The binder covers an acidic stretch of ThiS, a thiamine biosynthesis protein from Methanobacterium. This surface runs along a strand, around a loop and onto a short helix, with a few hydrophobic side chains set among the glutamates and aspartates.

Target sequence: MKVLTTDGMGNDETVEIDAEEITGKELLETLKISAFEAVIEKNNVIVRESDVLRSNDKIKVLNMIHGG

The binder is an antibody Fv, with heavy (HC) and light (LC) chains each numbered sequentially.

Starting sequences: VH: QVQLVQSGAEVKKPGASVKVSCKASGYTFTSSKTSWVRQAPGQGIEWMGWISLLSGNTNYAQKVQGRVTMTTDRSTSTAYMDLRSLRSDDTAVYYCAREGRSIKTSREDIAAEDVWGQGTTVTVSS VL: DVVMTQSPLSLPVTLGQPASISCRSSQSYVDSNGNTYFNWFQQRPGQSPRRLIYKVSIRVSGVPDRFSGSGSGTDFTLKISRVEAEDVGFYYCMQKIQGTYTFGGGTKVEIK

Backbone model:
């Protein structure tokens, strides 16, 4: 499945995960992103870490970097 | 650390059924998909199918289609493989496996280690 | 039906020397993302199988760098640059095509 990661400041990356389905929690663990720092969108809708993401979904993770 | 622990050895007669369990324990970075393979004595590895713990979706190898049912119990993190109408050529060691969660980024391509069960010997004899 | 043909079936090797195993698939497949899911597995005597190589050439985490994979289309190769005693056992190629897995018949590696 493809996942777009972004920090909202133009730092985008497409990550490919060899999985047909994954929970939001497992996705963040795989990407080593804290759930506290991130928002997951599934088909343009914010979802919870317990929700299931599939390979045909449009998946986006917003990982905000503050300060500095 | 993840472990897959399979049920014990089975001795069956032709025409019977066998149900092998595969329980995951420990923290895991593996996929929810559990694959089943078997290996007859002195033979190579034969893929039997897989099942998803999250959805219950299955894909069975054509050779065993119609005789195999794979199920899961998400509350115990256990996958099951039920093989019916047993024949002597079903004598084998049966393995379950969960694939490591592999990723590709712009900088790297990482292939994570799979986890395998210890194997379950099934002997079908008259 | 996909058929995976390995050669040789038996490979006696000398410690410290290179070894090479070939696998030919009856079907070439590349997914929509450009990936070919061709893999190599090792099975040491009395052990469960272990994946060595993922997607043609990517070593799985923890696999020694003396193992390398290459190939394209229908022809693939596993190489061991310097065979060690622990490398004895069976080696299997495997290809995933649209969710279906097909293993090769295996190659026995043994020290002569």
């Amino acid at each position: 499945m493809k996942v777009l990661t972004t920090d909202g400041m133009g730092n985008d990356e497409t990550v490919e995960i060899d999985a047909e389905e994954i929970t939001g929690k497992e996705l963040l663990e795989t990407l080593k992103i804290s759930a506290f720092e991130a928002v997951i969108e599934k088909n343009n809708v914010i979802v919870r870490e317990s929700d299931v993401l599939r390979s045909n979904d449009k998946i986006k993770v917003l990982n905000m970097i503050h300060g500095g | 650390q993840v472990q897959l622990v399979q049920s014990g050895a089975e001795v069956k007669k032709p025409g019977a059924s066998v149900k092998v369990s595969c329980k995951a324990s420990g923290y895991t970075f593996t996929s929810s998909k559990t694959s089943w393979v078997r290996q007859a004595p002195g033979q190579g590895i034969e893929w039997m199918g897989w099942i998803s713990l999250l959805s219950g979706n299955t894909n069975y190898a054509q050779k065993v289609q119609g005789r195999v049912t794979m199920t899961t119990d998400r509350s115990t993190s256990t996958a099951y493989m039920d093989l019916r109408s047993l024949r002597s050529d079903d004598t084998a060691v049966y393995y379950c496996a969960r694939e490591g969660r592999s990723i590709k980024t712009s900088r790297e391509d990482i292939a994570a280690e799979d986890v395998w069960g210890q194997g379950t010997t099934v002997t079908v004899s008259s | 039906d996909v058929v995976m043909t390995q050669s040789p079936l038996s490979l006696p090797v000398t410690l410290g020397q290179p070894a090479s195993i070939s696998c030919r698939s009856s079907q070439s497949y590349v997914d929509s993302n450009g990936n070919t899911y061709f893999n190599w597995f090792q099975q040491r005597p009395g052990q469960s199988p272990r994946r060595l190589i993922y997607k043609v050439s990517i070593r799985v985490s923890g696999v020694p760098d003396r193992f390398s994979g290459s190939g394209s289309g229908t022809d693939f190769t596993l190489k061991i640059s310097r065979v060690e005693a622990e490398d004895v056992g069976f080696y299997y190629c495997m290809q995933k095509i649209q969710g279906t897995y097909t293993f090769g018949g295996g190659t026995k590696v043994e020290i002569k």

All structures and effects described here come from a prediction model, and real binding may differ. Each mutant is compared with the parent sequence, meaning the best design up to that point.

## Mutant 1: HC F29R and R101K

HC Phe29 rests against target Glu29, while HC Arg101 packs on target Ile22, Glu26 and Thr30 and hydrogen-bonds to the last. After F29R and R101K, the binder is predicted to bind far more loosely. The model cannot place it reliably, so neither substitution can be singled out, and both are dropped.

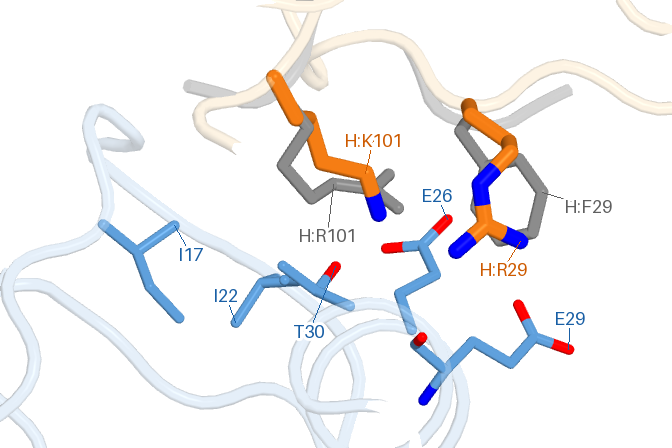
HC F29R and R101K overlaid on the parent's pose near target Ile22, Glu26, Glu29 and Thr30, with old side chains gray, new ones orange and target residues blue. Only one of the repeated predictions is pictured each time, with dashes for its possible hydrogen bonds; the text counts only contacts that most of the models share.

## Mutant 2: LC K96L

LC Lys96 forms a salt bridge with target Asp18. The predicted verdict on K96L is much weaker binding. Leucine makes no lasting contact, and LC Tyr54 also stops packing on Asp18. The aspartate probably needs a positive partner once the binder covers it, and the lysine stays.

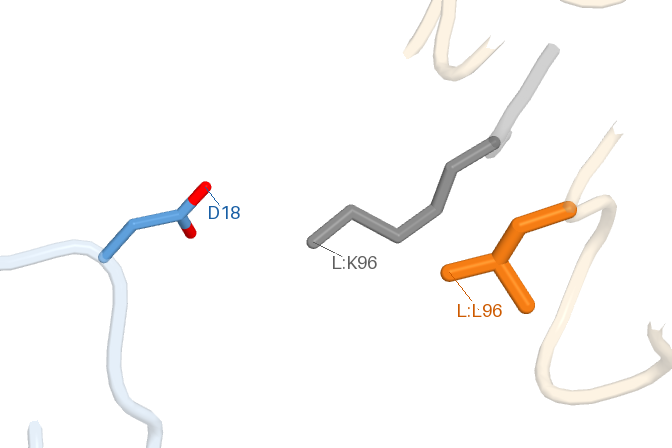
LC K96L beside target Asp18.

## Mutant 3: HC S55K and S106K

HC Ser55 hydrogen-bonds to target Glu21, and HC Ser106 to target Glu13. With S55K and S106K, the binder is expected to bind far less readily. Lys55 gains a salt bridge to Glu21 but sits close to the positive target Arg54, while Lys106 only grazes Glu13. Either could be responsible, and neither is kept. An acidic surface does not automatically reward more lysines.

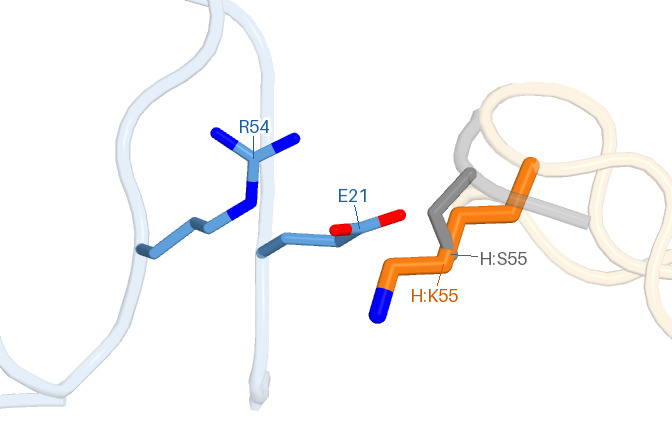
HC S55K with target Glu21 and Arg54.

## Mutant 4: HC T105V

HC Thr105, in CDR-H3, packs on target Val15. In this model, T105V leaves the binder worse at binding. Valine touches both Val15 and Glu13, but neighboring HC Ser106 loses its backbone hydrogen bond to Glu13. Swapping a hydroxyl for a methyl may nudge the loop out of alignment, and threonine remains.

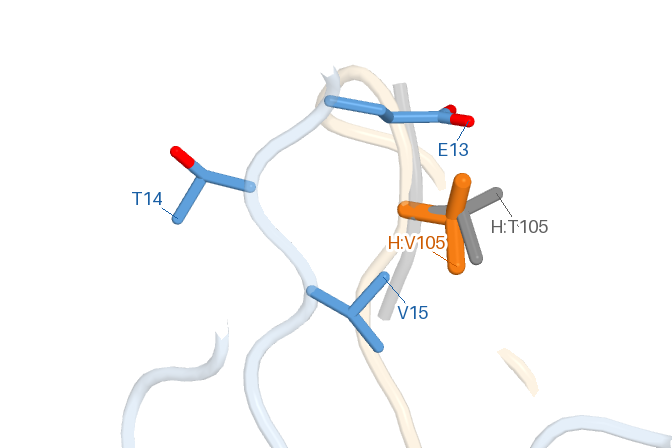
HC T105V alongside target Glu13, Thr14 and Val15.

## Mutant 5: HC S102K and I103Y

HC Ser102 pairs backbone to backbone with target Asp18, and HC Ile103 packs on target Ile17. Together, S102K and I103Y boost predicted binding. Lys102 keeps the backbone bond, while Tyr103 reaches both Ile17 and Thr30. The ring may fill the space between strand and helix better, and the lysine may suit the acidic surroundings, but their contributions cannot be separated. This mutant becomes the parent sequence.

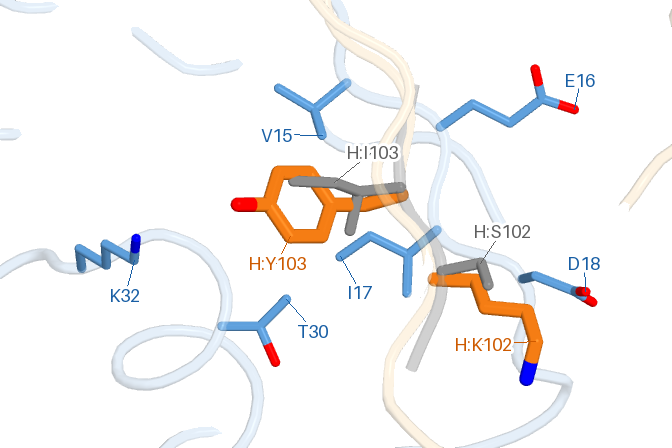
HC S102K and I103Y near target Ile17, Asp18 and Thr30.

## Mutant 6: LC Y54A

LC Tyr54, a framework residue, packs against target Asp18 and hydrogen-bonds to it. After Y54A, the binder is expected to bind more loosely. Alanine no longer reaches the target, and HC Tyr27 loses a hydrogen bond to target Glu29. The tyrosine, which is retained, seems to help Lys96 hold the aspartate.

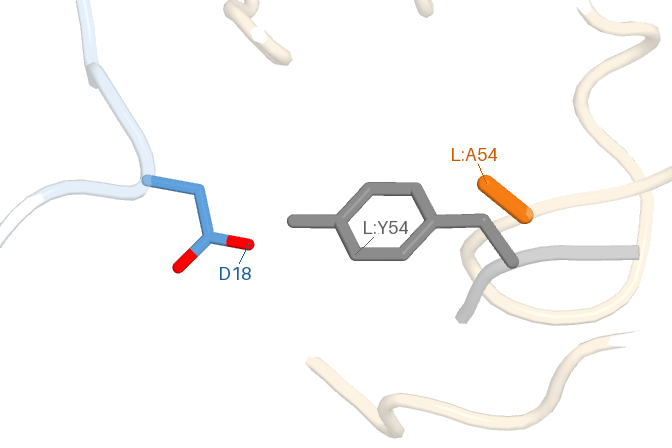
LC Y54A beside target Asp18.

## Mutant 7: LC N35F and K96N

LC Asn35 hydrogen-bonds to target Glu16, and LC Lys96 supplies the salt bridge to Asp18. With N35F and K96N, the computed verdict is sharply worsened binding, and no dependable pose emerges. Losing the lysine's charge could be enough, given mutant 2, so the cost of N35F is unknown. The parent sequence stands.

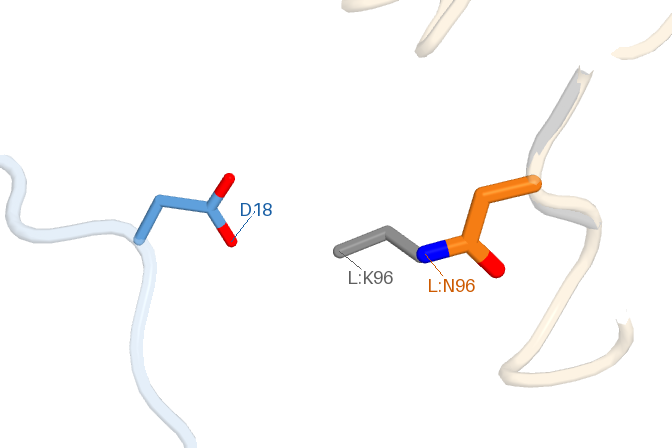
LC K96N overlaid on the parent's pose at target Asp18.

## Mutant 8: HC L54F and LC Y54L

HC Leu54 lies across target Glu21, Ile22 and Thr23, while LC Tyr54 holds Asp18. Carrying HC L54F and LC Y54L, the binder is predicted to bind much less readily and has no clear placement. Leucine cannot replace the tyrosine's hydrogen bond, which may explain part of the loss, though the phenylalanine could also contribute. Both are discarded.

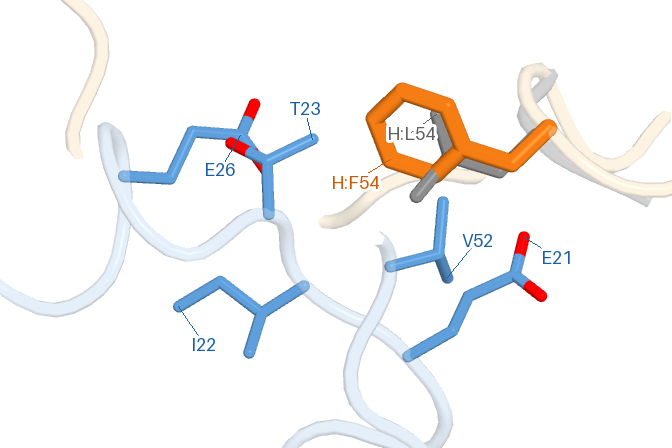
HC L54F near target Glu21, Ile22, Thr23, Glu26 and Val52.

## Mutant 9: HC F29I and S106H

HC Phe29 now packs on target Glu29 and Thr30, and HC Ser106 makes a backbone hydrogen bond to Glu13. In the model, F29I and S106H leave the binder far worse at binding. Ile29 touches Glu26 instead, and His106 leans on Glu13 without the bond. Either change could loosen the interface, and neither is carried forward.

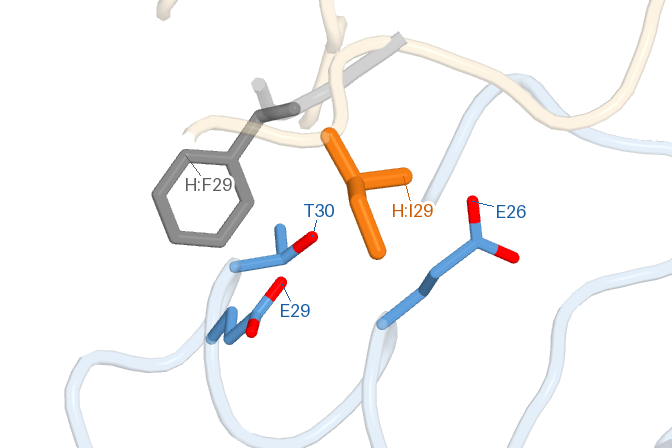
HC F29I near target Glu26, Glu29 and Thr30.

## Mutant 10: HC L54Y

HC Leu54, in CDR-H2, packs on target Glu21, Ile22 and Thr23. Here, L54Y makes no appreciable difference to predicted binding. Tyrosine lets go of Ile22, reaches Val52, and hydrogen-bonds to Glu26 and, through a backbone bond, to Glu21. Meanwhile HC Ser52 loses its bond to Glu21. The gains and losses may cancel, and the parent sequence keeps leucine.

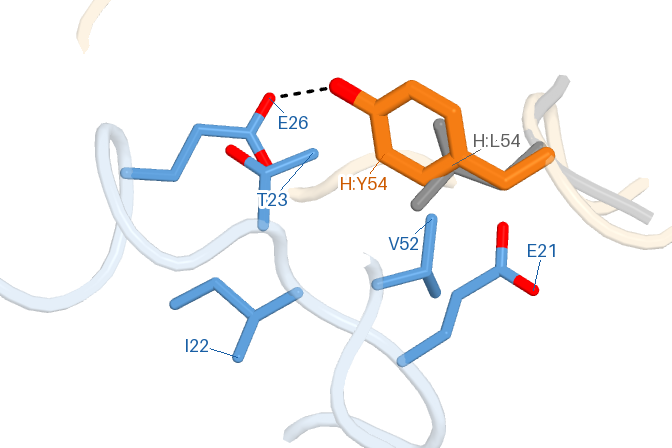
HC L54Y among target Glu21, Ile22, Thr23, Glu26 and Val52.

## Mutant 11: HC Y27V and S32T

HC Tyr27 packs on and hydrogen-bonds to target Glu29, whereas HC Ser32 only brushes Glu21. After Y27V and S32T, the binder is predicted to bind far more loosely. Val27 falls out of contact, and Thr32 skims Glu21 and Glu26. The two β-branched residues might distort CDR-H1, but the contacts do not establish a cause. Both are rejected.

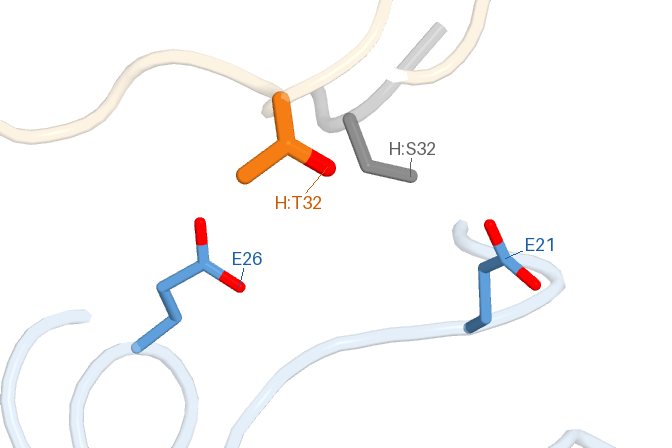
HC S32T near target Glu21 and Glu26.

## Mutant 12: HC Y27D

This substitution alone replaces HC Tyr27, the partner of target Glu29. The predicted verdict on Y27D is that binding holds about steady. Aspartate makes no consistent contact, while LC Tyr37 begins packing on Asp18. The Tyr27 contact thus looks dispensable, suggesting that mutant 11 suffers from S32T or from valine itself. The parent sequence is unchanged.

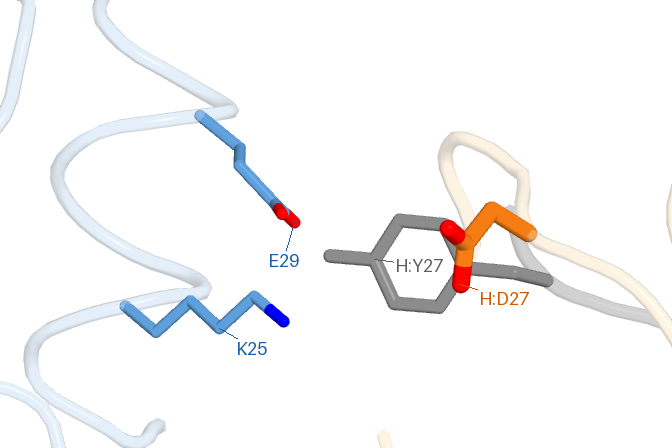
HC Y27D near target Lys25 and Glu29.

## Mutant 13: HC Y103F

HC Tyr103 packs on target Ile17 and Thr30. With Y103F, which removes only the hydroxyl, the binder is expected to bind far less readily, and the model finds no trustworthy pose. The contacts do not explain this, since the tyrosine shows no hydrogen bond to the target and the starting design manages with isoleucine. Tyrosine stays.

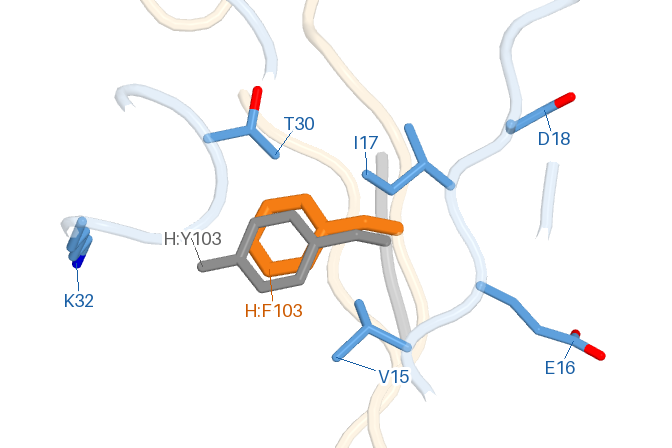
HC Y103F near target Ile17, Thr30 and Lys32.

## Mutant 14: HC Y103N and K104Y

Next to HC Tyr103 and its contacts with Ile17 and Thr30, HC Lys104 pairs its backbone with target Glu16. In this model, Y103N and K104Y make the binder much worse at binding. It adopts a different pose, with Tyr104 on target Val39, Leu62 and Met64 and backbone-bonded to Ile65, which Asn103 hardly touches. Losing one ring and adding another next door may favor this other hydrophobic patch. The pair is dropped.

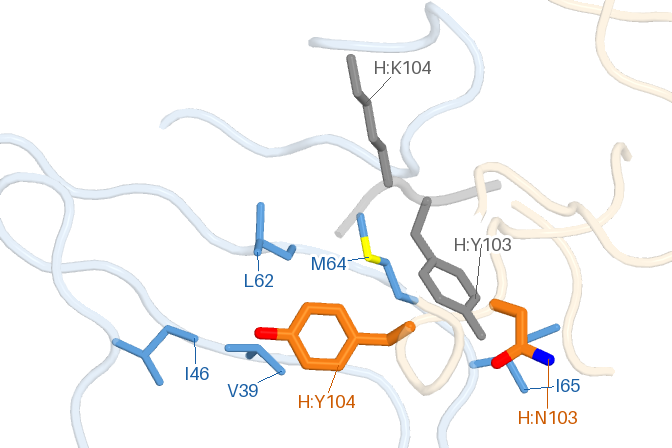
HC Y103N and K104Y near target Val39, Leu62, Met64 and Ile65, with the parent overlaid on the mutant.

## Mutant 15: HC R101Y

In the current parent sequence, HC Arg101 packs on target Thr30 and hydrogen-bonds to it. R101Y reduces predicted binding. Tyrosine packs on Ile22, Glu26 and Thr30 and moves the hydrogen bond to Glu26, so more contact is not enough. Arginine's charge, shape or bond to Thr30 may suit this acidic helix better, and it is retained.

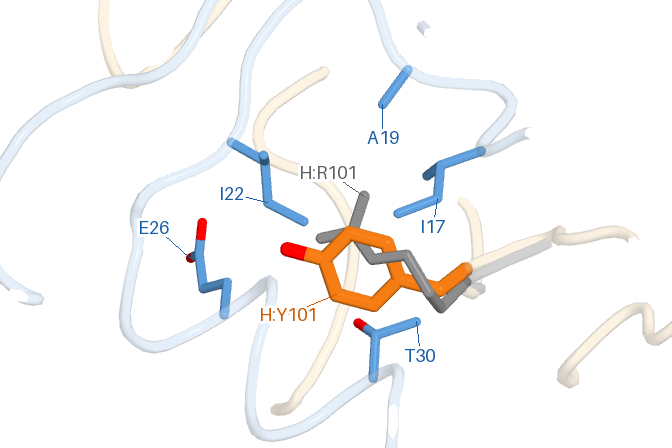
HC R101Y against target Ile22, Glu26 and Thr30.

## Mutant 16: HC S52T

HC Ser52 hydrogen-bonds to target Glu21. After S52T, the binder is predicted to bind tighter. Threonine packs on Glu20 and Glu21 in place of that bond. HC Ser31 gains packing on Glu21 and Ile22 and a backbone hydrogen bond to Glu26, while HC Leu54 releases Ile22 and Thr23. The extra methyl seems to reseat CDR-H1 and CDR-H2 more snugly. This mutant becomes the parent sequence.

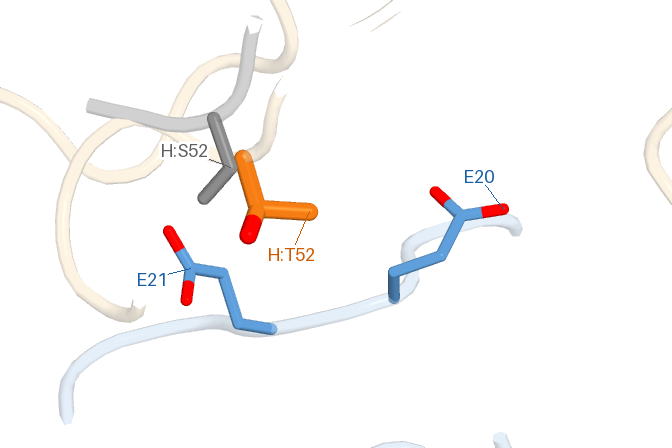
HC S52T beside target Glu20 and Glu21.

## Mutant 17: HC S55Y and LC K96L

HC Ser55 now hydrogen-bonds to both target Glu21 and Arg54, and LC Lys96 still pairs with Asp18. For S55Y with K96L, the computed verdict is greatly weakened binding, with no convincing pose. K96L is already very damaging alone in mutant 2, so little can be inferred about S55Y. Neither is adopted.

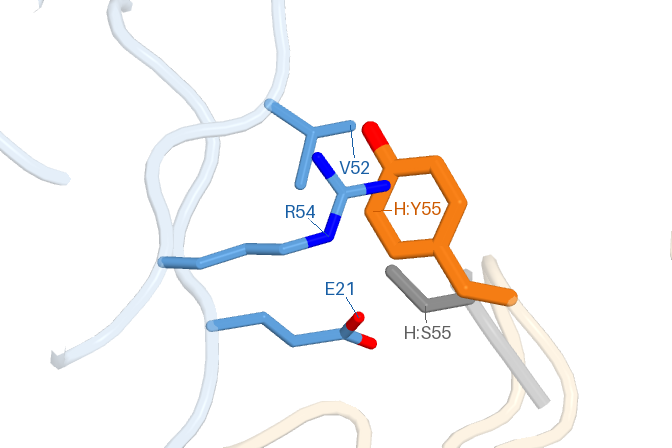
HC S55Y overlaid on the parent's pose near target Glu21, Val52 and Arg54.

## Mutant 18: HC E108R

HC Glu108 makes only glancing contact with target Lys32. With E108R, the binder is predicted to bind less readily. Arginine finds no stable partner on the target. Reversing the charge may turn a weak attraction to Lys32 into repulsion, or disturb the loop itself, and glutamate stays.

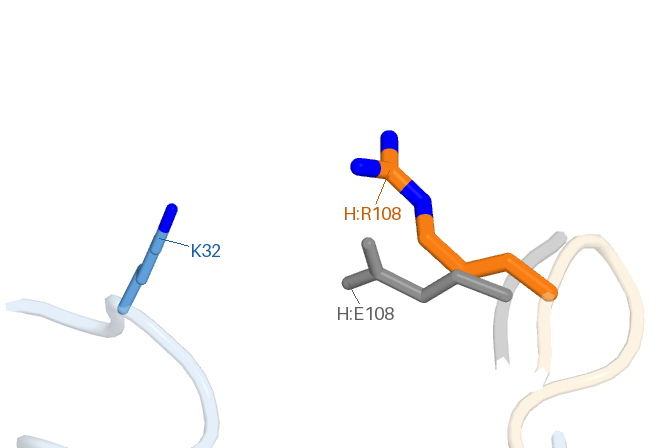
HC E108R near target Lys32.

## What this target wants

The best design is mutant 16, carrying HC S52T, S102K and I103Y. It is predicted to bind far better than the starting design, with moderate confidence in the modelled interface.

Final sequences: VH: QVQLVQSGAEVKKPGASVKVSCKASGYTFTSSKTSWVRQAPGQGIEWMGWITLLSGNTNYAQKVQGRVTMTTDRSTSTAYMDLRSLRSDDTAVYYCAREGRKYKTSREDIAAEDVWGQGTTVTVSS VL: DVVMTQSPLSLPVTLGQPASISCRSSQSYVDSNGNTYFNWFQQRPGQSPRRLIYKVSIRVSGVPDRFSGSGSGTDFTLKISRVEAEDVGFYYCMQKIQGTYTFGGGTKVEIK

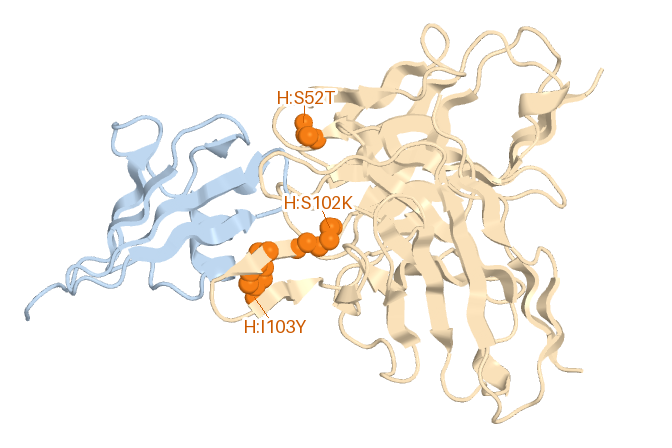
The final complex, with the target pale blue, the binder pale orange and the side chains that differ from the start as orange spheres.

The predictions favor a CDR-H3 that runs along the target strand, with backbone hydrogen bonds from HC positions 102, 104 and 106 to Asp18, Glu16 and Glu13. Within that loop they prefer arginine at 101, lysine at 102 together with tyrosine at 103 over Ile17 and Thr30, and threonine at 105.

Target Asp18 is best served by the positive charge of LC Lys96 and the hydrogen-bonding ring of LC Tyr54. Around target Glu20 and Glu21, the model favors small hydroxyl-bearing residues: threonine at HC 52 and, less certainly, serine at HC 55. There is some freedom at HC 54, which accepts tyrosine, and HC 27, which accepts aspartate.

The predictions argue against removing either of those Asp18 partners, stripping the hydroxyl from HC Tyr103 or Thr105, and adding positive charge near the target's own Lys32 and possibly Arg54.